A minibinder against a plant RBBP4-domain protein

The starting design is a 67-residue minibinder that rests two helices against strands and a loop of its target, the histone-binding protein RBBP4 N-terminal domain-containing protein from flowering plants (Mesangiospermae). All structures and binding outcomes here are predictions, with no experiment behind them.

Target sequence: MVNSLSFNPFNEWILATASGDGTIKLFDLRKLSRSLHAFDNHEGEVFQVEWNPNLETVLASHAADKRVMIWDVSRIGEEQADEDAGDGPPELLFVHGGHTAKISELSWNPSEKWVVASVAEDNVLQIWEVAESIYSDDTSNSNNASFLST

Starting design: QDFTFTFDGIVPRVNAGHPLVELQLPLLKEYLRRHEAREPGTRFNRIVERAVRVLEEEVRERRRAAQ

This is the structural model for those sequences.
């Protein structure tokens, strides 16, 4: 069952879905015969997915595993050092494990492009930022942002 | 340079006398005030505003319990 949809704010054809089967899928509405990619790293039902309103290739998700995951789709298919492969695929930028109860909501801050608010059912709010060293300090700066533009 | 808060949210129902709820509420109110002034009515700001209301109620309940 699809729990959430998010249309890319920069490309009207690109859609992300959050599923009860534990996956996030990307679709191009012009080629719906199959998904562009599936993210299967959450351990449990994915409740929400949301594109970043300021960064075309970036989206966030939260799931029953009580984690928020930050994804950069421009990194799909990038080569990884063997030592990094155990932390997940190259498109998985960051895992936020700060909540100890079920997450009920998340939102990107439209005024501060790497800032997220996440709220859990125990009334804990966390406002946090993906560190610059995560998104800007490796060789992926030259990567293939055109993934979404075709 | 733009103002940025990062909070590691604290469970509002921590032990009586826990200092973090009373420290966090003024910081969160100021954060909300700044963001409402820049871009009023965003979903991000509504989430923060809801948290402010919850924390205000927690502070009121703690004051009643201390009487």
């Amino acid at each position: 069952m699809v729990n959430s949809l998010s249309f890319n704010p920069f490309n009207e054809w690109i859609l992300a879905t959050a599923s009860g089967d534990g996956t996030i899928k990307l679709f191009d509405l012009r080629k719906l015969s199959r998904s562009l990619h599936a993210f299967d790293n959450h351990e449990g039902e994915v409740f929400q997915v949301e594109w970043n309103p300021n960064l075309e290739t970036v989206l966030a998700s939260h799931a029953a595993d009580k984690r928020v995951m930050i994804w950069d789709v421009s990194r799909i298919g990038e080569e990884q050092a063997d030592e990094d492969a155990g932390d997940g695929p190259p498109e998985l930028l960051f895992v936020h494990g700060g909540h100890t109860a079920k997450i009920s909501e998340l939102s990107w801050n439209p005024s501060e492009k790497w800032v997220v608010a996440s709220v859990a059912e125990d009334n804990v709010l966390q406002i946090w930022e993906v560190a610059e060293s995560i998104y800007s300090d490796d060789t992926s700066n030259s990567n293939n942002a055109s993934f979404l533009s075709t | 340079q733009d103002f940025t808060f990062t909070f590691d949210g604290i469970v509002p129902r921590v032990n009586a006398g826990h200092p973090l709820v009373e420290l966090q509420l003024p910081l969160l109110k100021e954060y909300l005030r700044r963001h409402e002034a820049r871009e009023p009515g965003t979903r991000f700001n509504r989430i923060v505003e809801r948290a402010v209301r919850v924390l205000e109620e927690e502070v009121r309940e703690r004051r009643r319990a201390a009487q």

From the binder's first helix, Leu28 and Tyr31 lie against target Leu125 and Ile127. From its second, Phe44 covers a patch around target Ser107 and Val115, while Arg43 and Arg50 form salt bridges with target Glu50 and Glu105. Each round makes one or more swaps in the reference, the best design so far.

Round 1 applies p.Val11Asn/p.Arg13Leu to the binder's strand, where neither original residue has a lasting target contact. The pair is a predicted improvement on the start and becomes the reference. The pose shifts: Asn11 and Leu13 make backbone hydrogen bonds with target Glu129 and Ile127, and Leu13 lies against target Val115, Ile127 and Trp128. Strand pairing and added nonpolar contact probably explain the gain.

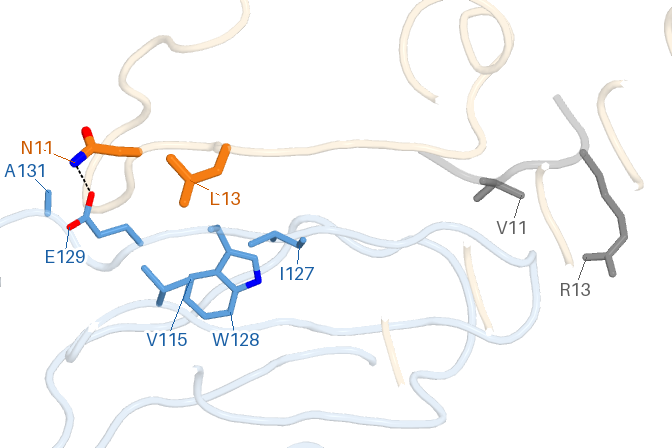
The p.Val11Asn/p.Arg13Leu swaps near target Val115 and Ile127 to Glu129, with the old binder laid onto the new pose, old side chains gray, new ones orange and target residues blue. In every panel, a dashed line is a polar contact in that particular model; the text counts only contacts that most of the models share.

Round 2 makes p.Leu13Arg, replacing the leucine that touches target Val115, Ile127 and Trp128. With the reference as the baseline, the swap lowers predicted affinity and is dropped. No reliable pose emerges. Because binder Asn11 stays in place, the comparison shows that Leu13 contributes, perhaps because leucine is easier to bury than a charged arginine.

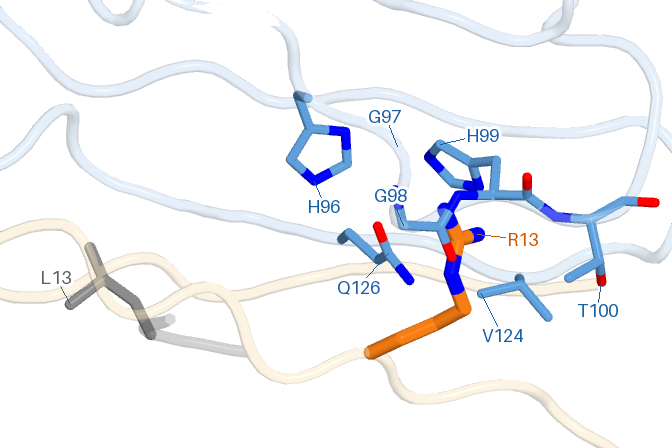
The p.Leu13Arg variant laid onto the earlier pose, near target His96, Val124 and Gln126.

Round 3 combines p.Leu13Trp/p.Phe44Thr, changing that same leucine and the helix ring that covers target Ser107 to Asn109, Val115, Ala117 and Ile127. The binder is expected to bind far less tightly, and the reference stands. The variant cannot be placed with confidence. Crowding at the strand, loss of the ring, or both could be responsible.

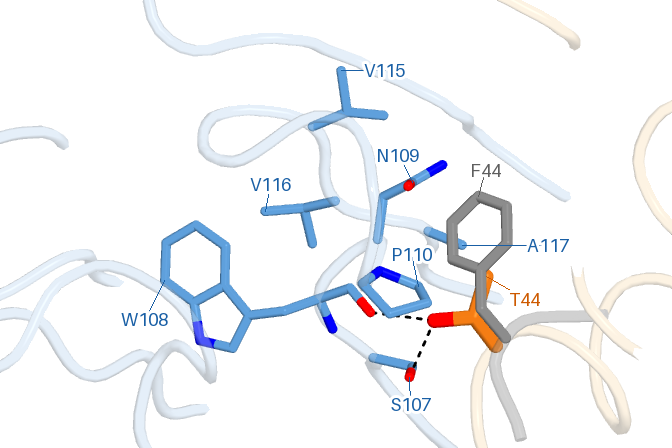
The p.Phe44Thr swap beside target Ser107 to Pro110 and Val115 to Ala117.

Round 4 tries p.Tyr31Ile in the first helix, where tyrosine hydrogen-bonds to target Asn109 and touches Ile127. The modelled interface becomes much weaker, so tyrosine stays. The pose is uncertain, but isoleucine has no hydroxyl and probably lacks the reach to span those two partners.

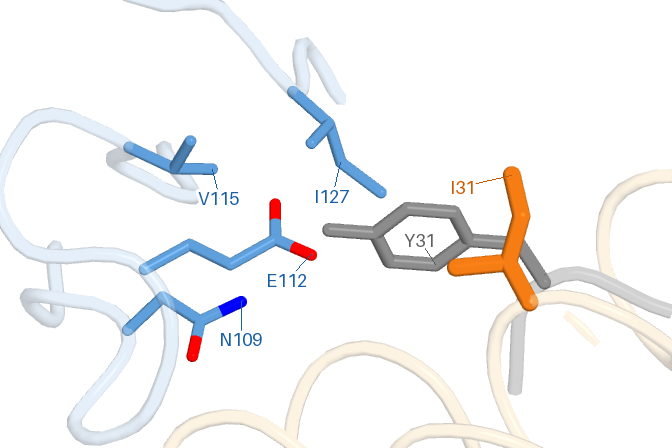
The p.Tyr31Ile swap near target Asn109, Glu112, Val115 and Ile127.

Round 5 makes p.Val14Ala at a strand residue that both pairs with the backbone of target Ile127 and packs against it. The predicted effect on binding is negative, and the swap is discarded. There is no dependable pose. Alanine can make the same backbone bonds, so reduced packing or its weaker preference for strands is the likelier cause.

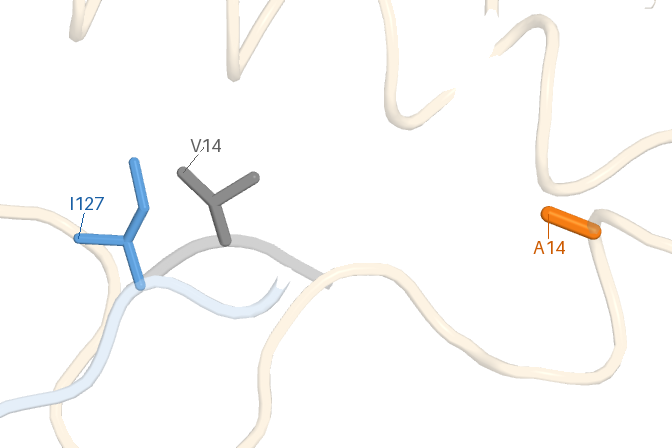
The p.Val14Ala variant laid onto the earlier pose, beside target Ile127.

Round 6 introduces p.His35Arg in the first helix, where histidine hydrogen-bonds to target Asn109. The prediction is essentially no change from the reference, which is kept. Arginine only grazes target Asn109 and Ser111. Binder Tyr31 loses its bond to target Asn109 while binder Ile47 gains contact with target Ser107, so the changes may offset each other.

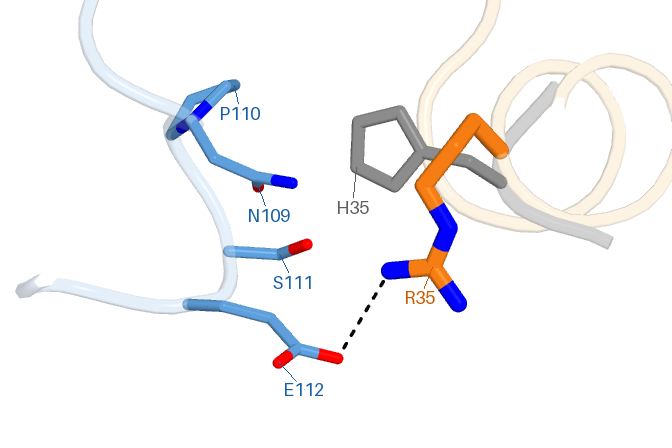
The p.His35Arg swap beside target Asn109 to Glu112.

Round 7 joins p.Leu13Trp/p.Val14Ile/p.Val48Met. The two strand residues pair with target Ile127, and Val48, in the binder's second helix, brushes target Leu125 and Ile127. Against the reference, the set sharply lowers predicted affinity and is dropped. No trustworthy pose results. Trp13 has now appeared in two large losses, which suggests it is too bulky, though neither round isolates it.

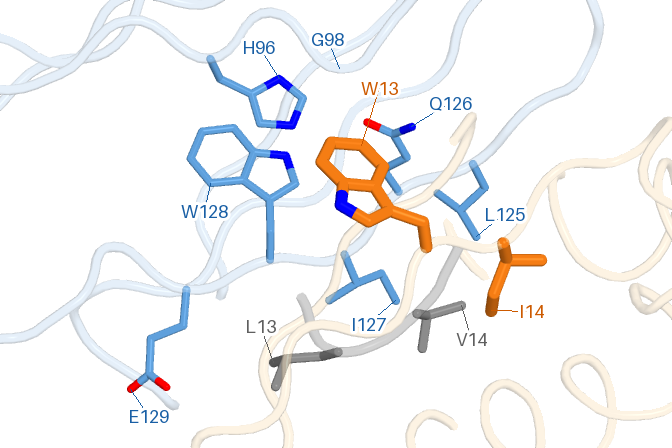
The p.Leu13Trp/p.Val14Ile swaps laid onto the earlier pose, near target His96 and Leu125 to Glu129.

Round 8 applies p.Pro12Ile to a strand residue that only skims target Ile127. The binder is expected to bind more tightly, and this variant becomes the reference. Ile12 packs against target Ile127 and pairs with its backbone, while binder Val14 now pairs with target Leu125. Proline has no backbone NH to donate, so replacing it plausibly improves strand pairing enough to outweigh contacts lost by binder Leu28, Tyr31 and Glu39.

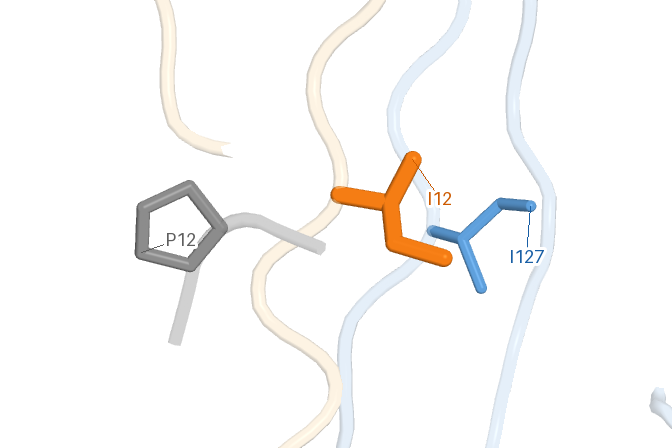
The p.Pro12Ile swap beside target Ile127, with the old binder laid onto the new pose.

Round 9 makes p.Ala16Pro in the loop after the strand, where alanine has no persistent target contact. The modelled interface becomes much stronger, and the swap is carried forward. Pro16 rests on target Asn123, binder Asn11 pairs with the backbone of target Ile127, and binder Glu39 regains its bond to target Ser111. Proline's restricted backbone may steady the exit from the strand without interrupting its pairing.

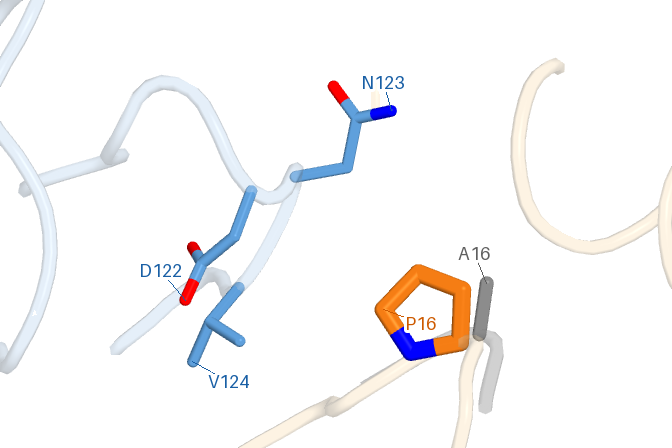
The p.Ala16Pro swap near target Asp122, Asn123 and Val124.

Round 10 tries p.Arg38Glu at a first-helix residue that touches target Ser111 and forms a salt bridge with Glu112. The predicted effect on binding is about neutral, and the reference stands. Glutamate retains only slight contact with target Ser111, and binder Glu39 loses its bond there. Tolerance of a charge reversal suggests that this salt bridge is worth little.

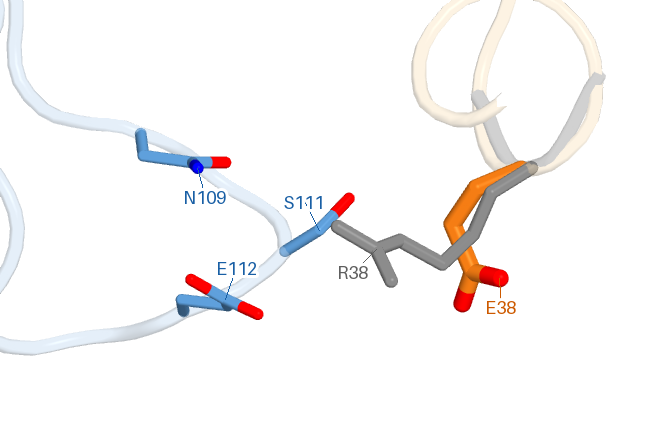
The p.Arg38Glu swap near target Asn109, Ser111 and Glu112.

Round 11 places p.Thr42Leu in the loop before the second helix, where threonine rests on target Pro110. This is a large predicted regression from the reference and is discarded. With no reliable pose, contacts cannot explain it. Threonine often caps the start of a helix through its hydroxyl, and leucine may remove such support.

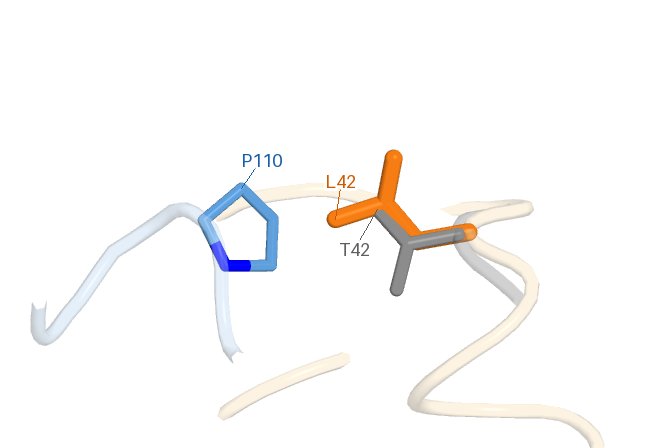
The p.Thr42Leu swap beside target Pro110.

Round 12 makes p.Val48Thr at a second-helix position that just reaches target Ile127. Relative to the reference, the swap lowers predicted affinity, so valine stays. Threonine keeps the same faint contact, and binder Ile47 even gains one with target Val119. The contacts do not explain the loss; a hydroxyl may be unwelcome in the binder's own nonpolar packing.

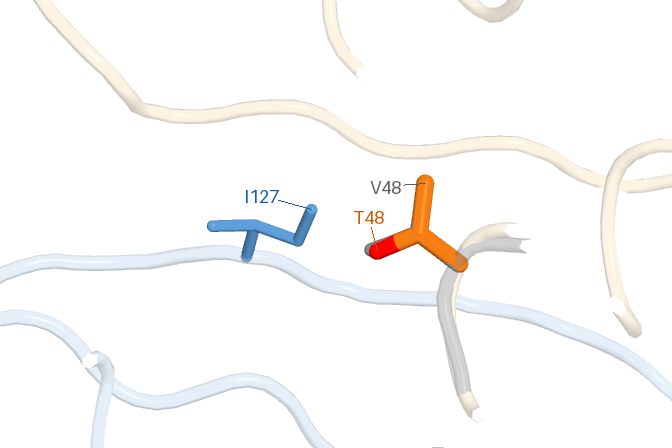
The p.Val48Thr swap beside target Ile127.

Round 13 introduces p.Arg43Trp in the second helix. The arginine forms salt bridges with target Glu50 and Glu105, hydrogen-bonds to the Leu106 backbone and lies against Ser107. The binder is expected to bind far less tightly, and the swap is dropped. Its placement is uncertain, but a bulky, neutral ring seems poorly matched to this acidic site.

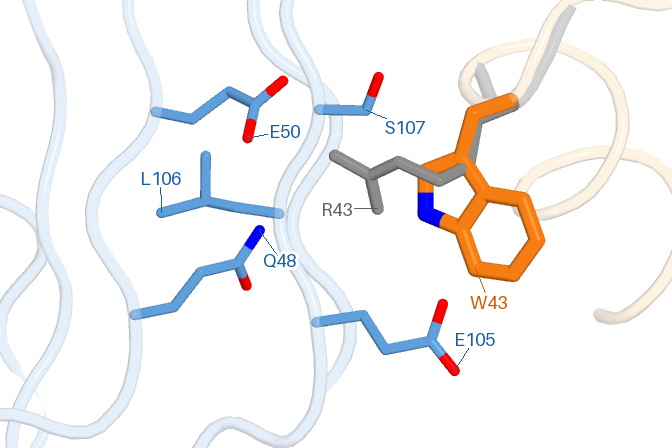
The p.Arg43Trp swap near target Gln48, Glu50 and Glu105 to Ser107.

Round 14 applies p.Ile10Thr just before the strand, where isoleucine touches target Val115 and Ile127 to Glu129. The modelled interface becomes neither appreciably stronger nor weaker, and isoleucine is kept. Threonine still meets target Ile127 and Trp128, though both it and binder Phe44 lose target Val115. This position apparently tolerates a smaller, more polar side chain.

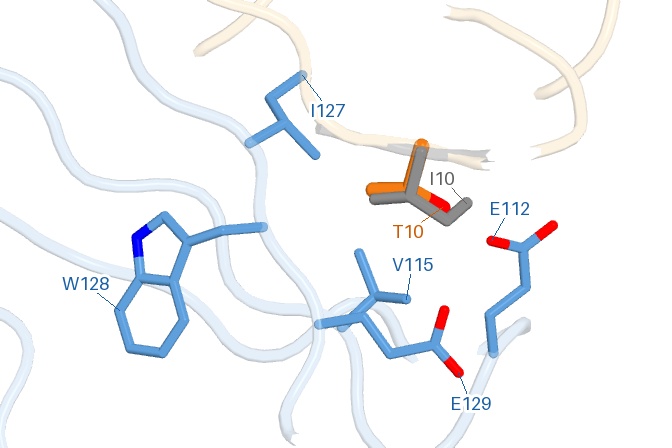
The p.Ile10Thr swap near target Val115 and Ile127 to Glu129.

Round 15 makes p.Phe44Arg. The phenylalanine has a backbone hydrogen bond to target Ser107 and contacts that residue, Asn109, Pro110, Val115, Ala117 and Ile127. The predicted effect on binding is strongly negative, and the reference stands. No credible pose emerges. The likely cost is exchanging a flat ring for a flexible, charged chain on an uncharged patch.

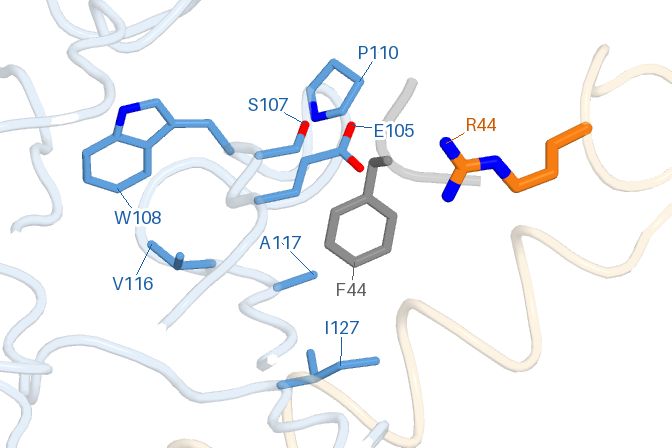
The p.Phe44Arg variant laid onto the earlier pose, near target Ser107, Trp108, Pro110, Ala117 and Ile127.

Round 16 tries p.Arg43Lys at the arginine that bridges target Glu50 and Glu105. The result is a predicted regression from the reference, so arginine stays. Lysine keeps the contacts with target Glu50, Leu106 and Ser107 but misses Glu105, and binder Arg38 and Glu39 lose contacts with target Ser111. The loss is milder than with tryptophan, suggesting that charge helps and that arginine's broad guanidinium group better serves both carboxylates.

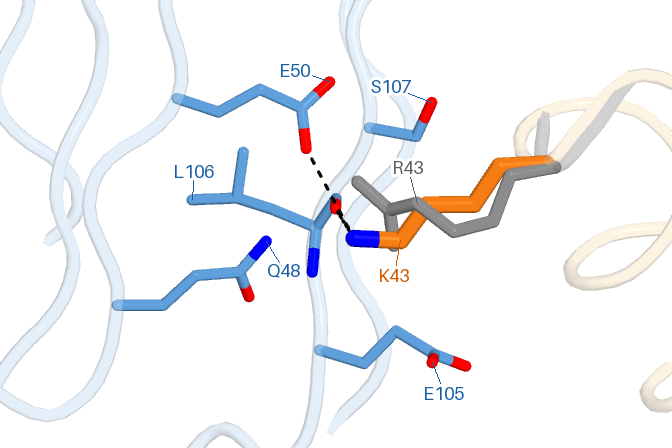
The p.Arg43Lys swap near target Glu50 and Glu105 to Ser107.

Round 17 combines p.Ile10Met/p.Asn15Met/p.Leu28Arg. In the binder's loops, Ile10 touches target Val115 and Ile127 to Glu129, and Asn15 touches target Val124; in its first helix, Leu28 rests on target Leu125. With the reference as the baseline, the set greatly lowers predicted affinity and is discarded. The pose is unresolved. A charge beside target Leu125 is a plausible cause, but the three effects cannot be separated.

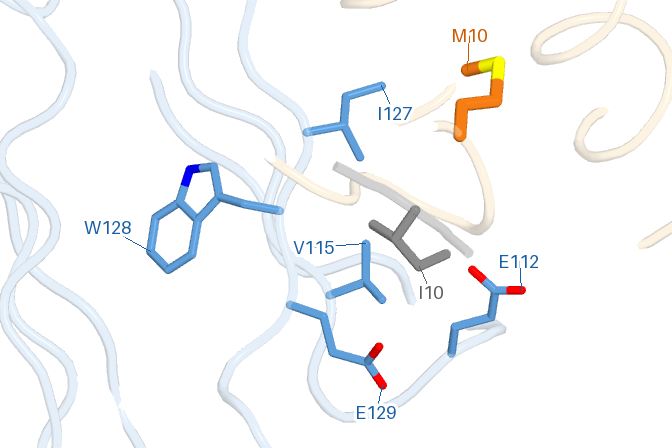
The p.Ile10Met swap laid onto the earlier pose, near target Val115 and Ile127 to Glu129.

Round 18 joins p.Asn11Leu/p.Asn15Asp/p.Phe44Tyr. In the binder, Asn11 pairs with the backbone of target Ile127, Asn15 touches target Val124, and Phe44 covers the patch around target Ser107. The binder is expected to bind more tightly, and all three swaps are kept. Leu11 retains the pairing and packs against target Val115, Ile127 and Glu129. Asp15 still meets target Val124, and Tyr44 adds a hydrogen bond to target Asn109. The loop before the strand also resettles: binder Gly9 pairs with target Glu129, Phe7 reaches target Gly98, and Ile10 moves to target His96. New packing and hydrogen bonds probably both help, though no single swap can take the credit.

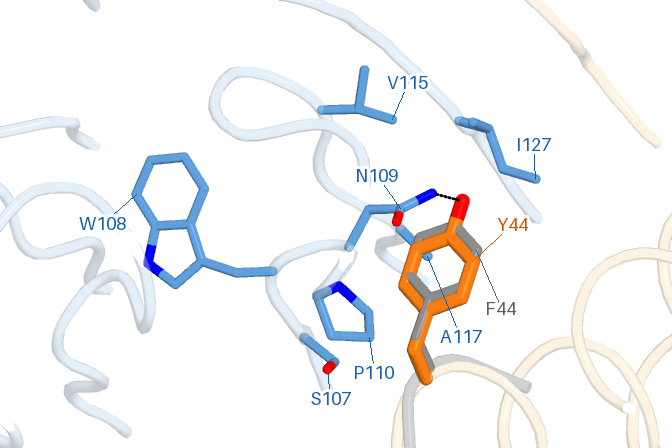
The p.Phe44Tyr swap near target Ser107 to Pro110, Val115, Ala117 and Ile127.

This variant is the best overall and is predicted to bind far better than the start. It carries p.Val11Leu/p.Pro12Ile/p.Arg13Leu/p.Asn15Asp/p.Ala16Pro/p.Phe44Tyr.

Final design: QDFTFTFDGILILVDPGHPLVELQLPLLKEYLRRHEAREPGTRYNRIVERAVRVLEEEVRERRRAAQ

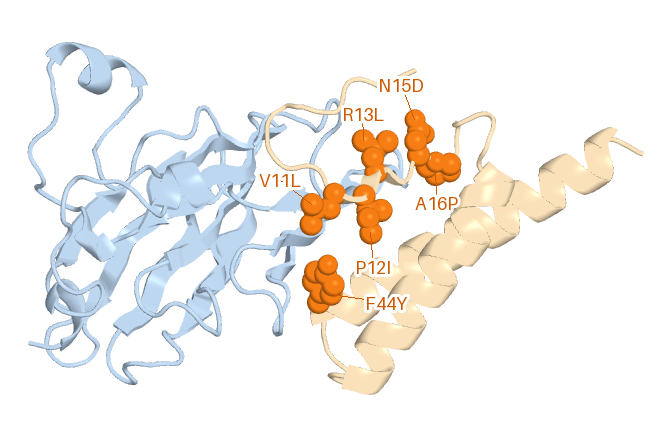
The final complex, with the target pale blue, the binder pale orange and side chains that differ from the start as orange spheres.

The predictions favor a binder that pairs its backbone with the target strand from Leu125 to Glu129. Binder positions 11 to 14 do best with medium-sized nonpolar side chains, followed by proline in the loop at 16. In the helical part, they favor Tyr31 over target Ile127, Thr42 beside target Pro110, Arg43 between target Glu50 and Glu105, an aromatic ring at 44 and a nonpolar valine at 48. Binder positions 10, 35 and 38 each tolerate the one swap tested there alone.

The same predictions argue against proline at binder position 12, arginine at 13 or 44, alanine at 14, isoleucine at 31, leucine at 42, threonine at 48, and tryptophan or even lysine at 43. Tryptophan at 13 and arginine at 28 are also suspect, though they appear only alongside other swaps.